# Fitting a nanobody to the rim of a cupin domain

## The starting design and how it sat

The target was a cupin type-2 domain-containing protein from Flavihumibacter, and the chain used here may be only one domain of it. Cupins are compact folds built largely from β-strands. The binder was a nanobody, a single antibody domain that usually meets its target through three variable loops: CDR1, CDR2 and CDR3.

Every structure and every effect on binding described here was computed by a structure prediction model that scored the interface; nothing was measured. Whether any of these designs binds in reality is unknown.

Residues are numbered sequentially along each chain shown, not by an antibody numbering scheme.

Target sequence: MLHLNDIPAKEFLPGLFGKMLHGESSTLGVWEIRKGAVIPEHSHVNEQITYITEGELQMTIGGKTTVFGPGNVQVIPPNVPHSGLALTDCRVIDSWTPVREAYR

Starting binder sequence: QVQLQESGGGLVQPGGSLRLSCAASGSILSGFPSGWYRQVPGKERELVATIISANRTIFADSARGRFTISRGNAKNTVYLQMNNLKPEDTAVYYCWSARSPELLGFTWGQGTQVTVSS

Backbone model:
């Protein structure tokens, strides 16, 4: 059993702090995102499920822009382009299936 | 590996202007997200501006309307034009650049001091 406090955070881009837990088949990412931080448009073969627990995150998914707040969840299918902009400080949980190898 | 060097900092009077430059060595800066943060001693670095593409830029509220961010055309350089400078803009300014088009890491520059005082 791991506690999140025992997992070191990595700053993936300025203001984008992530903790990654890799299983055999999936990755769980726990993000703390500072207001104004940018998540550039990208895509990947992994199916992603995004869950906003705090703050407001503007996301563009497949060309559609929506503001996600606490409690909002979204499945992002494989290879769908997506991007984000933190309108406030945010906390976000992502899962990827299969494992997000680029983050190992 | 990308190394970034800022230049253009200095002492300026309130109301003045400065143009900061961020040059990359051994790598391509254009097409990757890049930008500027600043830091006052004892505080966290704070956003100033980010450039994602020529048409997509992000500014902190304190910078909006006074600062612009751009890339050099064929050059591996990012610029921050700072107009109507105020004493509260005094800080060490750091450029940064993503190392790839995805969330795979980034590099900070070494910093350049901007001081706004009479």
């Amino acid at each position: 059993m791991l506690h999140l406090n025992d997992i070191p955070a990595k700053e993936f881009l300025p203001g984008l702090f992530g903790k990654m837990l890799h299983g055999e088949s999936s990755t769980l990412g726990v993000w703390e995102i500072r207001k104004g931080a940018v998540i550039p448009e990208h895509s990947h073969v992994n199916e992603q499920i995004t869950y906003i627990t705090e703050g407001e995150l503007q996301m563009t998914i497949g060309g559609k822009t929506t503001v996600f707040g606490p409690g909002n969840v979204q499945v992002i299918p494989p290879n769908v382009p997506h991007s984000g902009l933190a309108l406030t400080d945010c906390r976000v949980i992502d899962s990827w299936t299969p494992v997000r190898e680029a983050y190992r | 590996q990308v190394q970034l060097q800022e230049s253009g900092g200095g002492l300026v009077q309130p109301g003045g202007s400065l143009r900061l430059s961020c040059a990359a060595s051994g790598s391509i800066l254009s097409g990757f997200p890049s930008g500027w943060y600043r830091q006052v001693p004892g505080k966290e670095r704070e956003l100033v501006a980010t450039i994602i593409s020529a048409n997509r830029t992000i500014f902190a509220d304190s910078a909006r309307g006074r600062f612009t961010i751009s890339r050099g055309n064929a050059k591996n350089t990012v610029y921050l034009q700072m107009n109507n400078l105020k004493p509260e803009d005094t800080a060490v300014y750091y450029c940064w650049s993503a190392r790839s088009p995805e969330l795979l890491g980034f590099t900070w520059g070494q910093g350049t001091q901007v001081t706004v005082s009479s």

In the starting model, CDR3 did much of the work. Binder F106 lay against target E11, F12, L13 and P14, while W96 also rested on P14, joined there by framework residues Y37 and W108. Further along CDR3, L103 touched target L13, P40, H42 and Y103, and L104 met A102 and Y103 on a target helix. CDR1 contributed P33 against P40. On the CDR2 side, I52 sat on V38, I58 on L85 and framework L47 on G36, with a salt bridge between binder D61 and target K35. This was largely a nonpolar surface with charged residues near its margins.

Each round below tested one or more replacements against the baseline, meaning the best design so far.

## CDR3 and CDR1 around target P40

The first round tried A98V, in CDR3. It outperformed the starting design in silico and became the new baseline. A98 had only grazed target L13; V98 touched both L13 and P40, still lightly. Elsewhere, P33 gained contact with V38, while L103 gave up its contact with L13. Valine is larger than alanine and equally nonpolar, so a likely reason is that it offered more surface to a greasy part of the target.

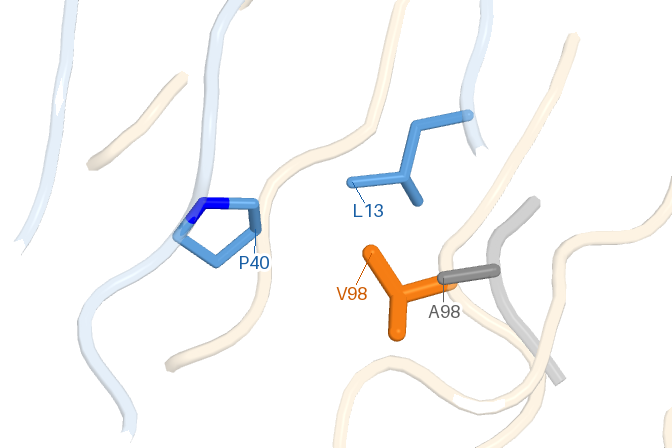
A98V seen close up beside target L13 and P40, with the old side chain in gray, the new one in orange and the target's residues in blue. Throughout, dashed lines are the polar contacts of just the one model drawn; some don't hold up in repeat predictions, and the text doesn't count them.

Next came P33I, in CDR1. The replacement underperformed in silico, and the baseline stayed as it was. P33 had been resting on both V38 and P40, whereas I33 kept only P40. Isoleucine is nonpolar and larger than proline, so neither greasiness nor bulk was lacking. The missing V38 contact is the visible difference and may account for the drop.

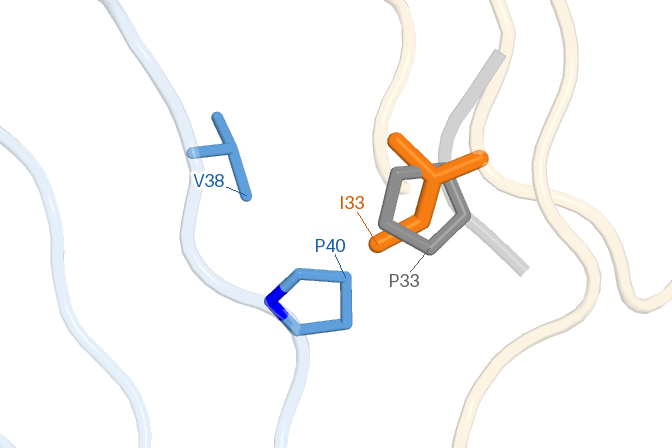
P33I in close-up, with target V38 and P40.

## The aromatic anchor at target E11 to P14

The following round placed an acid at the center of the CDR3 contact: F106D. In silico it underperformed the baseline by a wide margin and was dropped. F106 had covered target E11, F12, L13 and P14; D106 held no steady contact with the target at all. Y37 also lost the hydrogen bond its side chain made to the backbone of P14. V98 picked up L13 and P14, and P101 reached H42, but these gains did not make up the deficit. The probable reason is charge: aspartate is poorly suited to replacing an aromatic ring against mostly nonpolar residues.

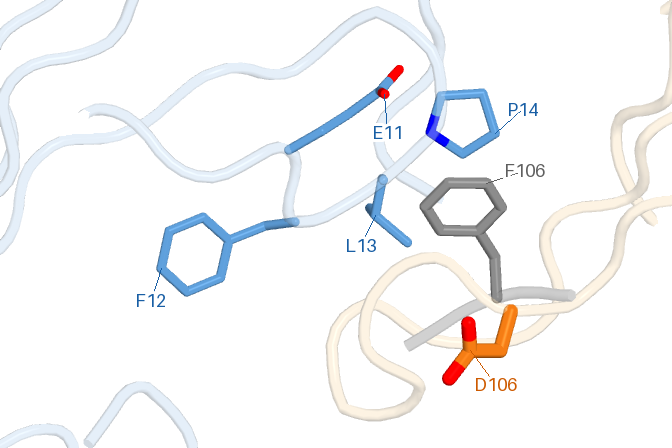
F106D in close-up, with target E11, F12, L13 and P14.

F106L tested a nonpolar side chain at the same position. It too fell far short of the baseline in silico, which remained in place. L106 kept L13 and P14 but lost E11 and F12, and the modelled binder shifted on the target. Y37 again lost its hydrogen bond to the P14 backbone, and L47 came away from G36. A new salt bridge between binder E102 and target R100 did not offset this. Leucine is greasy but smaller than phenylalanine and has no ring, so nonpolar character alone appears not to have been enough here.

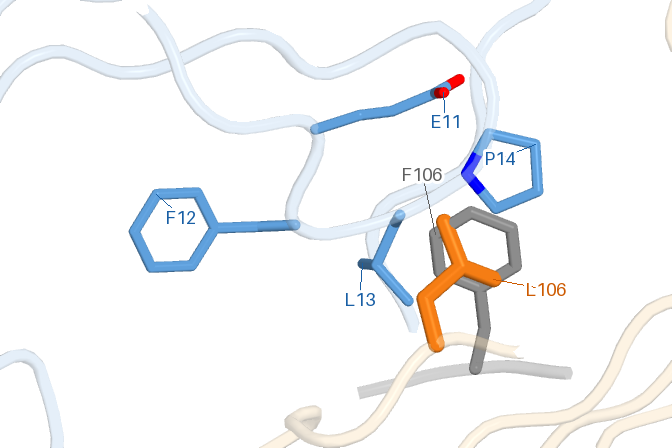
F106L in close-up, with target E11, F12, L13 and P14.

Two replacements then came together, I58M in CDR2 and F106T in CDR3. The pair underperformed heavily in silico, and neither was carried forward. M58 reached more of the target than I58 had, touching K35, G36 and L87 as well as L85. T106, by contrast, kept only P14 of the four residues F106 had covered. The pose shifted, bringing L47 onto A37 and T50 onto G36, with a hydrogen bond from the T50 side chain to the G36 backbone. P33 lost P40, and Y37 lost its P14 hydrogen bond once more. Threonine's small, partly polar side chain is a reasonable suspect, but the round cannot separate its effect from that of methionine.

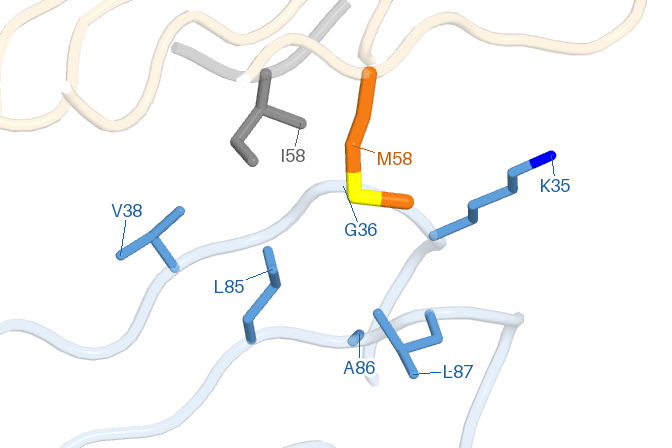
I58M, one of the paired replacements, in close-up with target K35, G36, V38, L85, A86 and L87.

## The tip of CDR3 at the target's helix

L103I exchanged one nonpolar side chain for another of the same composition but different branching. It outperformed in silico and became the new baseline. In the A98V design, L103 had only brushed target Y103; I103 settled against A102. Its neighbors changed as well: E102 touched H42 and its side chain hydrogen-bonded to the backbone of S43, while L104 gained F12. Since size and polarity hardly changed, the altered shape is the likeliest cause, perhaps acting partly through those neighbors.

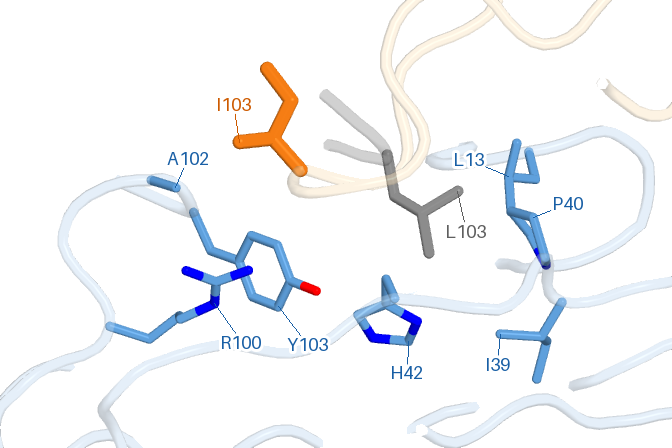
L103I in close-up, with target L13, I39, P40, H42, R100, A102 and Y103.

The neighboring residue was tested next, with L104V. This shorter side chain underperformed the baseline in silico, so L104 was retained. L104 had touched F12, L13, P40, H42 and Y103, but V104 held only Y103. I103 gained L13, while P33 lost V38 and both V98 and P101 lost P40. Valine is as greasy as leucine but smaller, which probably left it unable to span the same group of target residues.

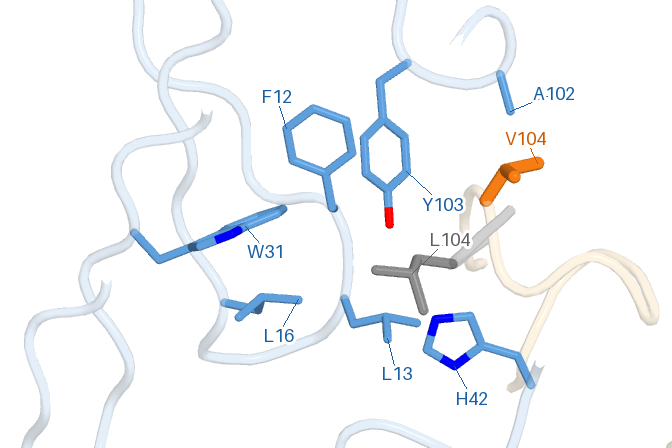
L104V in close-up, with target F12, L13, L16, W31, H42, A102 and Y103.

## Back to position 106

F106G removed the side chain altogether. The design underperformed in silico, and the baseline stood. This drop was smaller than those recorded for F106D and F106L, although they had been judged against an earlier baseline. G106 merely grazed F12 and L13 where F106 had covered four residues. V98 moved onto L13, but E102 lost both H42 and its hydrogen bond to the S43 backbone, and L104 lost Y103. With no side chain, glycine had little to offer this patch, which is the simplest reading of the result.

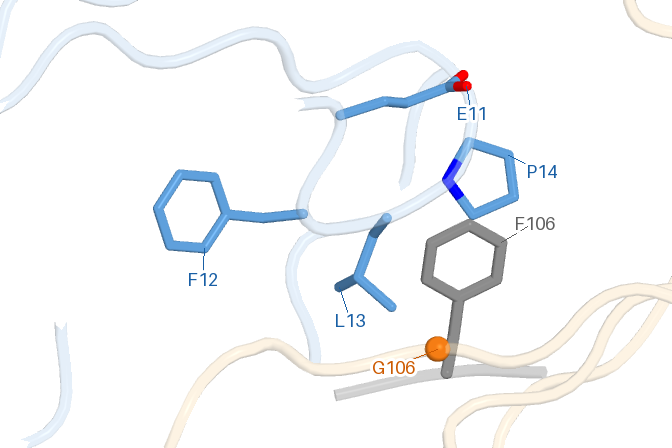
F106G in close-up, with target E11, F12, L13 and P14.

## CDR2 and the proline of CDR3

T50R, in CDR2, was combined with P101L, in CDR3. Together they underperformed by a large margin in silico, leaving the baseline unchanged. Before the round, T50 had lightly touched V38 and P101 had rested on P40. Afterward, the model could not place either new side chain with confidence. Arginine brings a long, charged chain toward a nonpolar valine, which is a plausible liability, but the round does not show which replacement did the damage.

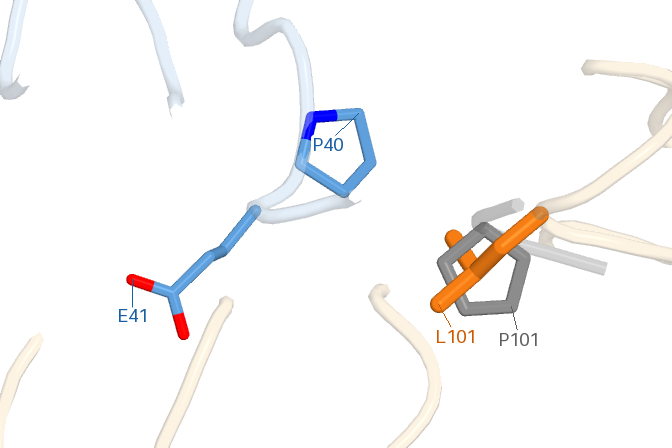
P101L, one of the paired replacements, in close-up with target P40 and E41.

Another pair joined I58V in CDR2 to G105T in CDR3. It outperformed in silico, and both replacements entered the new baseline. The contacts barely registered the change: V58 sat on L85 just as I58 had, and T105 brushed F12 and L13 just as G105 had. Valine is slightly smaller than isoleucine, and threonine gives position 105 a side chain that glycine lacks. Nothing in the contacts, however, explains the gain or assigns it to one partner.

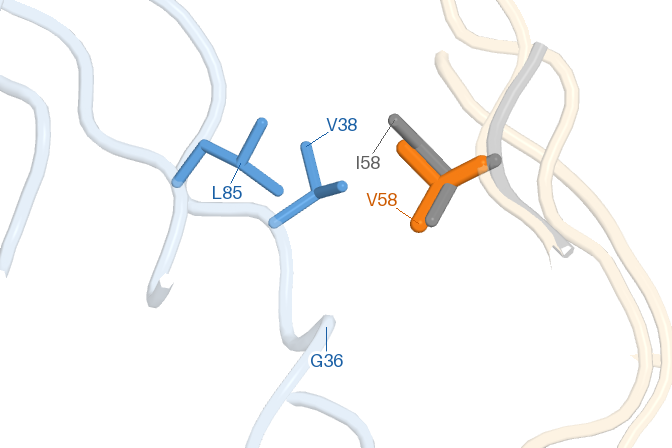
I58V, one of the paired replacements, in close-up with target G36, V38 and L85.

## The edge of CDR2 near target Q58 and V38

R56G cut a long, charged side chain back to none. In silico it performed about level with the baseline, which was kept. R56 had only skimmed target Q58, and G56 made no steady contact. Little was there to lose, which probably explains why so drastic a change in size and charge mattered so little.

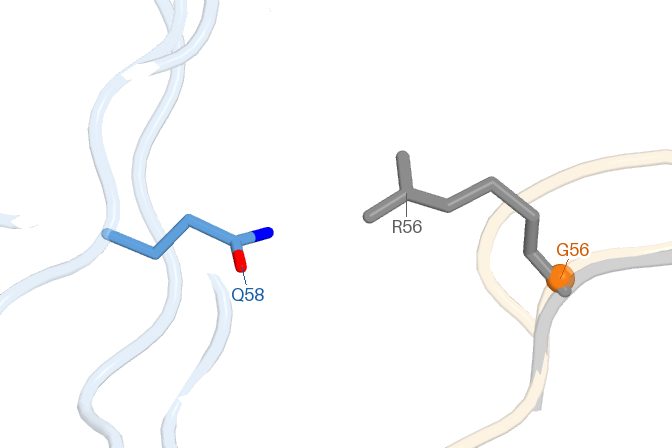
R56G in close-up, with target Q58.

I52L in CDR2 was then paired with T105Y in CDR3. The combination underperformed in silico and was set aside. L52 remained on V38, and Y105 still only grazed F12 and L13, so the large tyrosine ring gained no firmer hold than threonine had. The one recorded loss was elsewhere, where T50 let go of V38. That may have contributed, but the contacts at the two altered positions do not explain the drop.

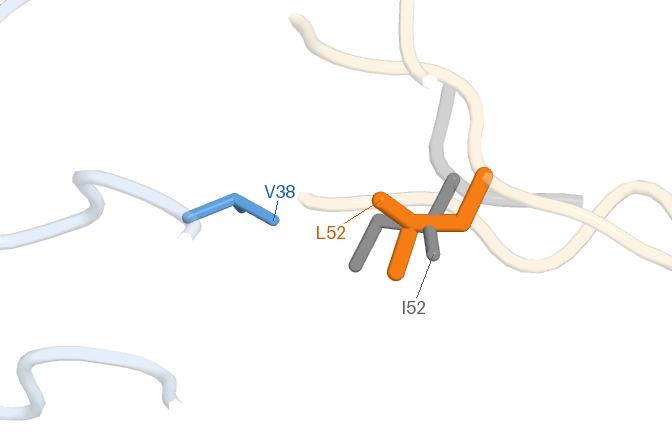
I52L, one of the paired replacements, in close-up with target V38.

## The helix contact and the flanks of the anchor

I103D put a negative charge where a nonpolar side chain had been. The result was roughly a tie with the baseline in silico, and I103 stayed. D103 kept the contact with A102, while neighboring L104 lost H42. Alanine is small and makes few demands on its partner, so the retained contact may be why the model tolerated such a large chemical change.

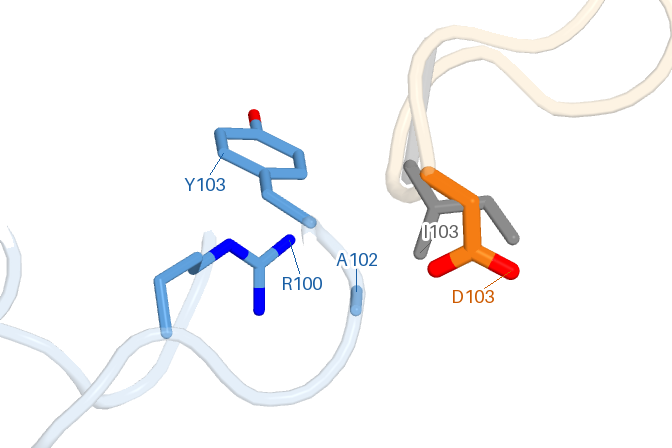
I103D in close-up, with target R100, A102 and Y103.

V58M and W96F were tried together, in CDR2 and CDR3. In silico the pair underperformed by a wide margin, and the baseline held. M58 touched G36 in addition to L85, and F96 stayed on P14. New contacts also formed: a salt bridge between binder R45 and target E11, L47 on A37, and V98 on L13. Against these, Y37 lost its hydrogen bond to the P14 backbone, and L104 lost P40 and H42. Phenylalanine is aromatic but smaller than tryptophan, which may matter, yet the blame cannot be divided between the two replacements.

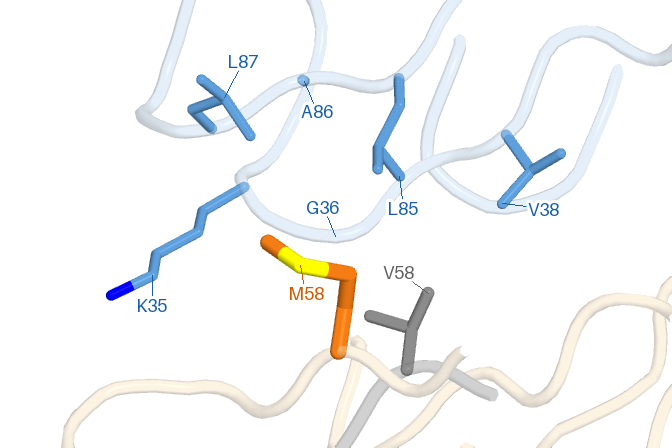
V58M, one of the paired replacements, in close-up with target K35, G36, V38, L85, A86 and L87.

F106P returned to the anchor position. It underperformed greatly in silico and was not adopted. P106 kept L13 and P14 but lost E11 and F12, the same pair that F106L had given up. E44 gained F17, while T50 lost V38, P101 lost P40, and the E102 backbone lost its hydrogen bond to R100. Proline is nonpolar but smaller than phenylalanine and not aromatic, which probably left part of the patch uncovered.

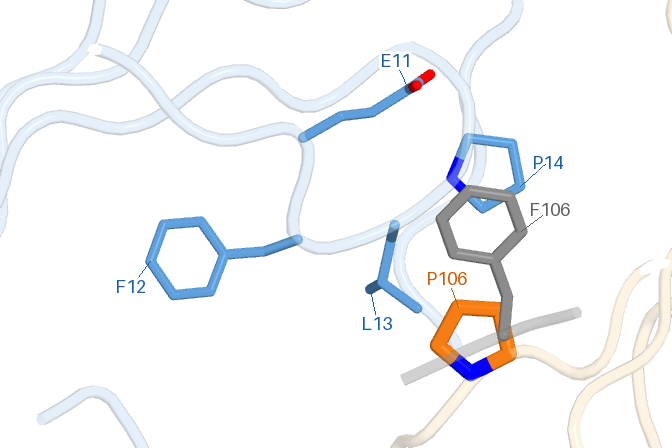
F106P in close-up, with target E11, F12, L13 and P14.

## The CDR3 tip and the loops beside it

P101I and L104I were introduced together in CDR3. The design underperformed in silico, so the baseline kept both original residues. I101 held P40 and added H42, whereas I104 kept F12, L13 and Y103 but lost P40 and H42. T50 also lost V38, V98 lost P40, and the E102 backbone lost its hydrogen bond to R100. Isoleucine matches leucine in size and greasiness, so its different shape may have cost the contacts at position 104, though P101I could have contributed.

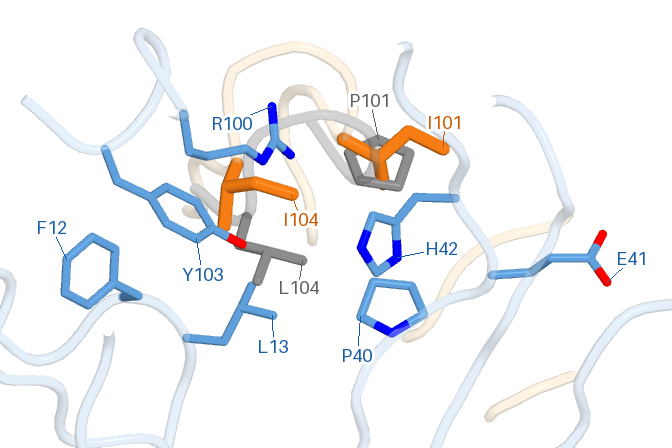
P101I and L104I in close-up, with target F12, L13, P40, E41, H42, R100 and Y103.

T105V and F106Y altered adjacent CDR3 residues. The pair fell well behind the baseline in silico and was rejected. V105 grazed only L13, having lost the light touch on F12. Y106 kept F12, L13 and P14 but not E11. R56 gained a hydrogen bond to Q58, and L104 lost H42. Tyrosine keeps the ring but adds a polar hydroxyl, a possible handicap on this surface; T105V may share the responsibility.

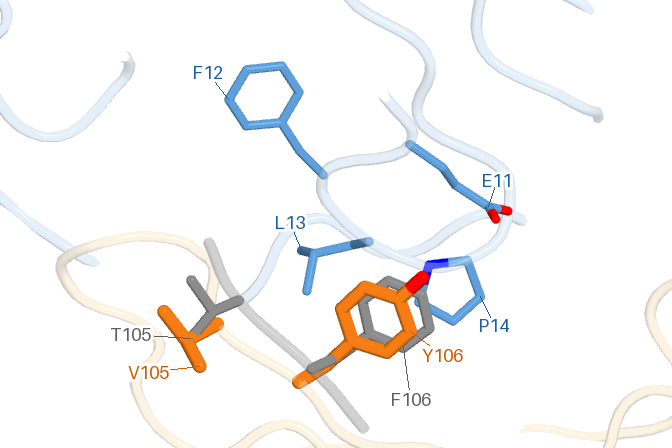
T105V and F106Y in close-up, with target E11, F12, L13 and P14.

P33Y in CDR1 was combined with I52M in CDR2. In silico the two came out about even with the baseline, which was not replaced. Y33 touched V38 as well as P40, where P33 in this baseline had touched only P40, and M52 stayed on V38. W96 gained V38, while V98 lost P40. Both altered positions kept their earlier contacts, which fits a neutral result, although opposing effects could also have canceled.

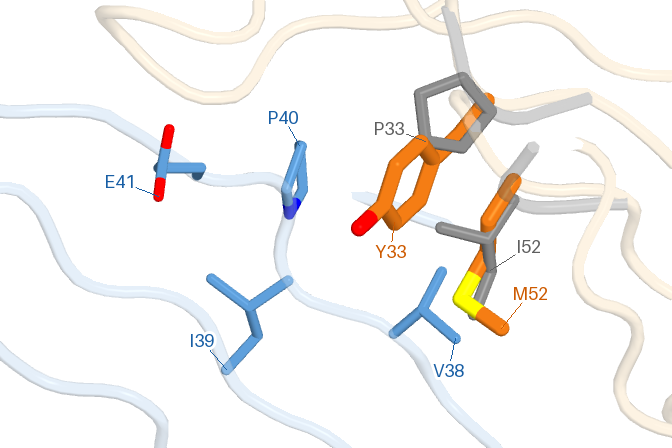
P33Y and I52M in close-up, with target V38, I39, P40 and E41.

## The finished design

The best design overall was the baseline established by I58V+G105T. It also carried A98V and L103I, and it outperformed the starting design by a wide margin in silico.

Final binder sequence: QVQLQESGGGLVQPGGSLRLSCAASGSILSGFPSGWYRQVPGKERELVATIISANRTVFADSARGRFTISRGNAKNTVYLQMNNLKPEDTAVYYCWSVRSPEILTFTWGQGTQVTVSS

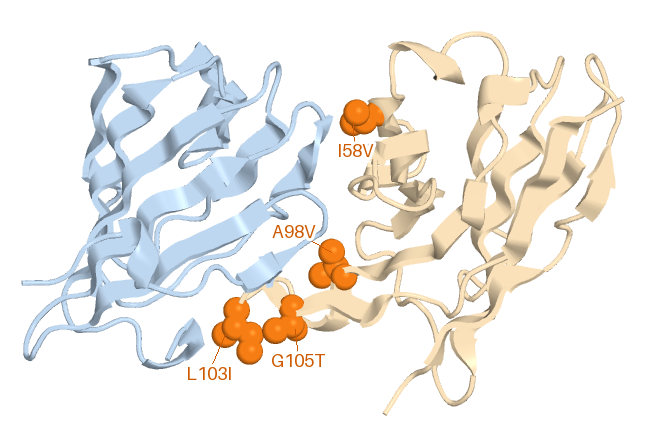
The whole final complex, with the target in pale blue, the binder in pale orange and the side chains that differ from the start shown as orange spheres.

## What this target wants from a binder

The predictions favor, above all, a phenylalanine at binder position 106, set against target E11, F12, L13 and P14. Aspartate, leucine, glycine and proline each underperformed there on their own. Threonine and tyrosine did so only in company, so the case against them is less certain. The lesson is to fill this patch with a full-sized, nonpolar ring and to avoid charge or a smaller side chain. It is also worth preserving Y37's hydrogen bond to the P14 backbone, which was missing from several of the weakest predictions.

At position 104, leucine is favored for its reach across F12, L13, P40, H42 and Y103. Valine underperformed alone, and isoleucine did so alongside P101I. Position 103 is more forgiving: isoleucine outperformed leucine, yet aspartate roughly matched isoleucine. Valine at 98 is a sound choice near L13 and P40.

Around P40 and V38, proline at 33 is preferred to isoleucine, while tyrosine was tolerated together with I52M. Proline at 101 is the safer choice, since both designs that replaced it underperformed, though each carried a second replacement. Position 52 calls for a nonpolar side chain against V38, but the paired tests do not rank isoleucine, leucine and methionine.

On L85, a compact valine at 58 was part of a successful pair. Methionine there appeared only in poor pairs, despite gaining contacts, so it deserves caution rather than a verdict. Threonine at 105 shares the credit with that valine, and W96 is best kept on P14 until a smaller ring has been tested alone. R56 looks dispensable. The broader lesson is that extra contacts did not guarantee a better prediction: keeping the central nonpolar contacts mattered more than adding new ones at the edges.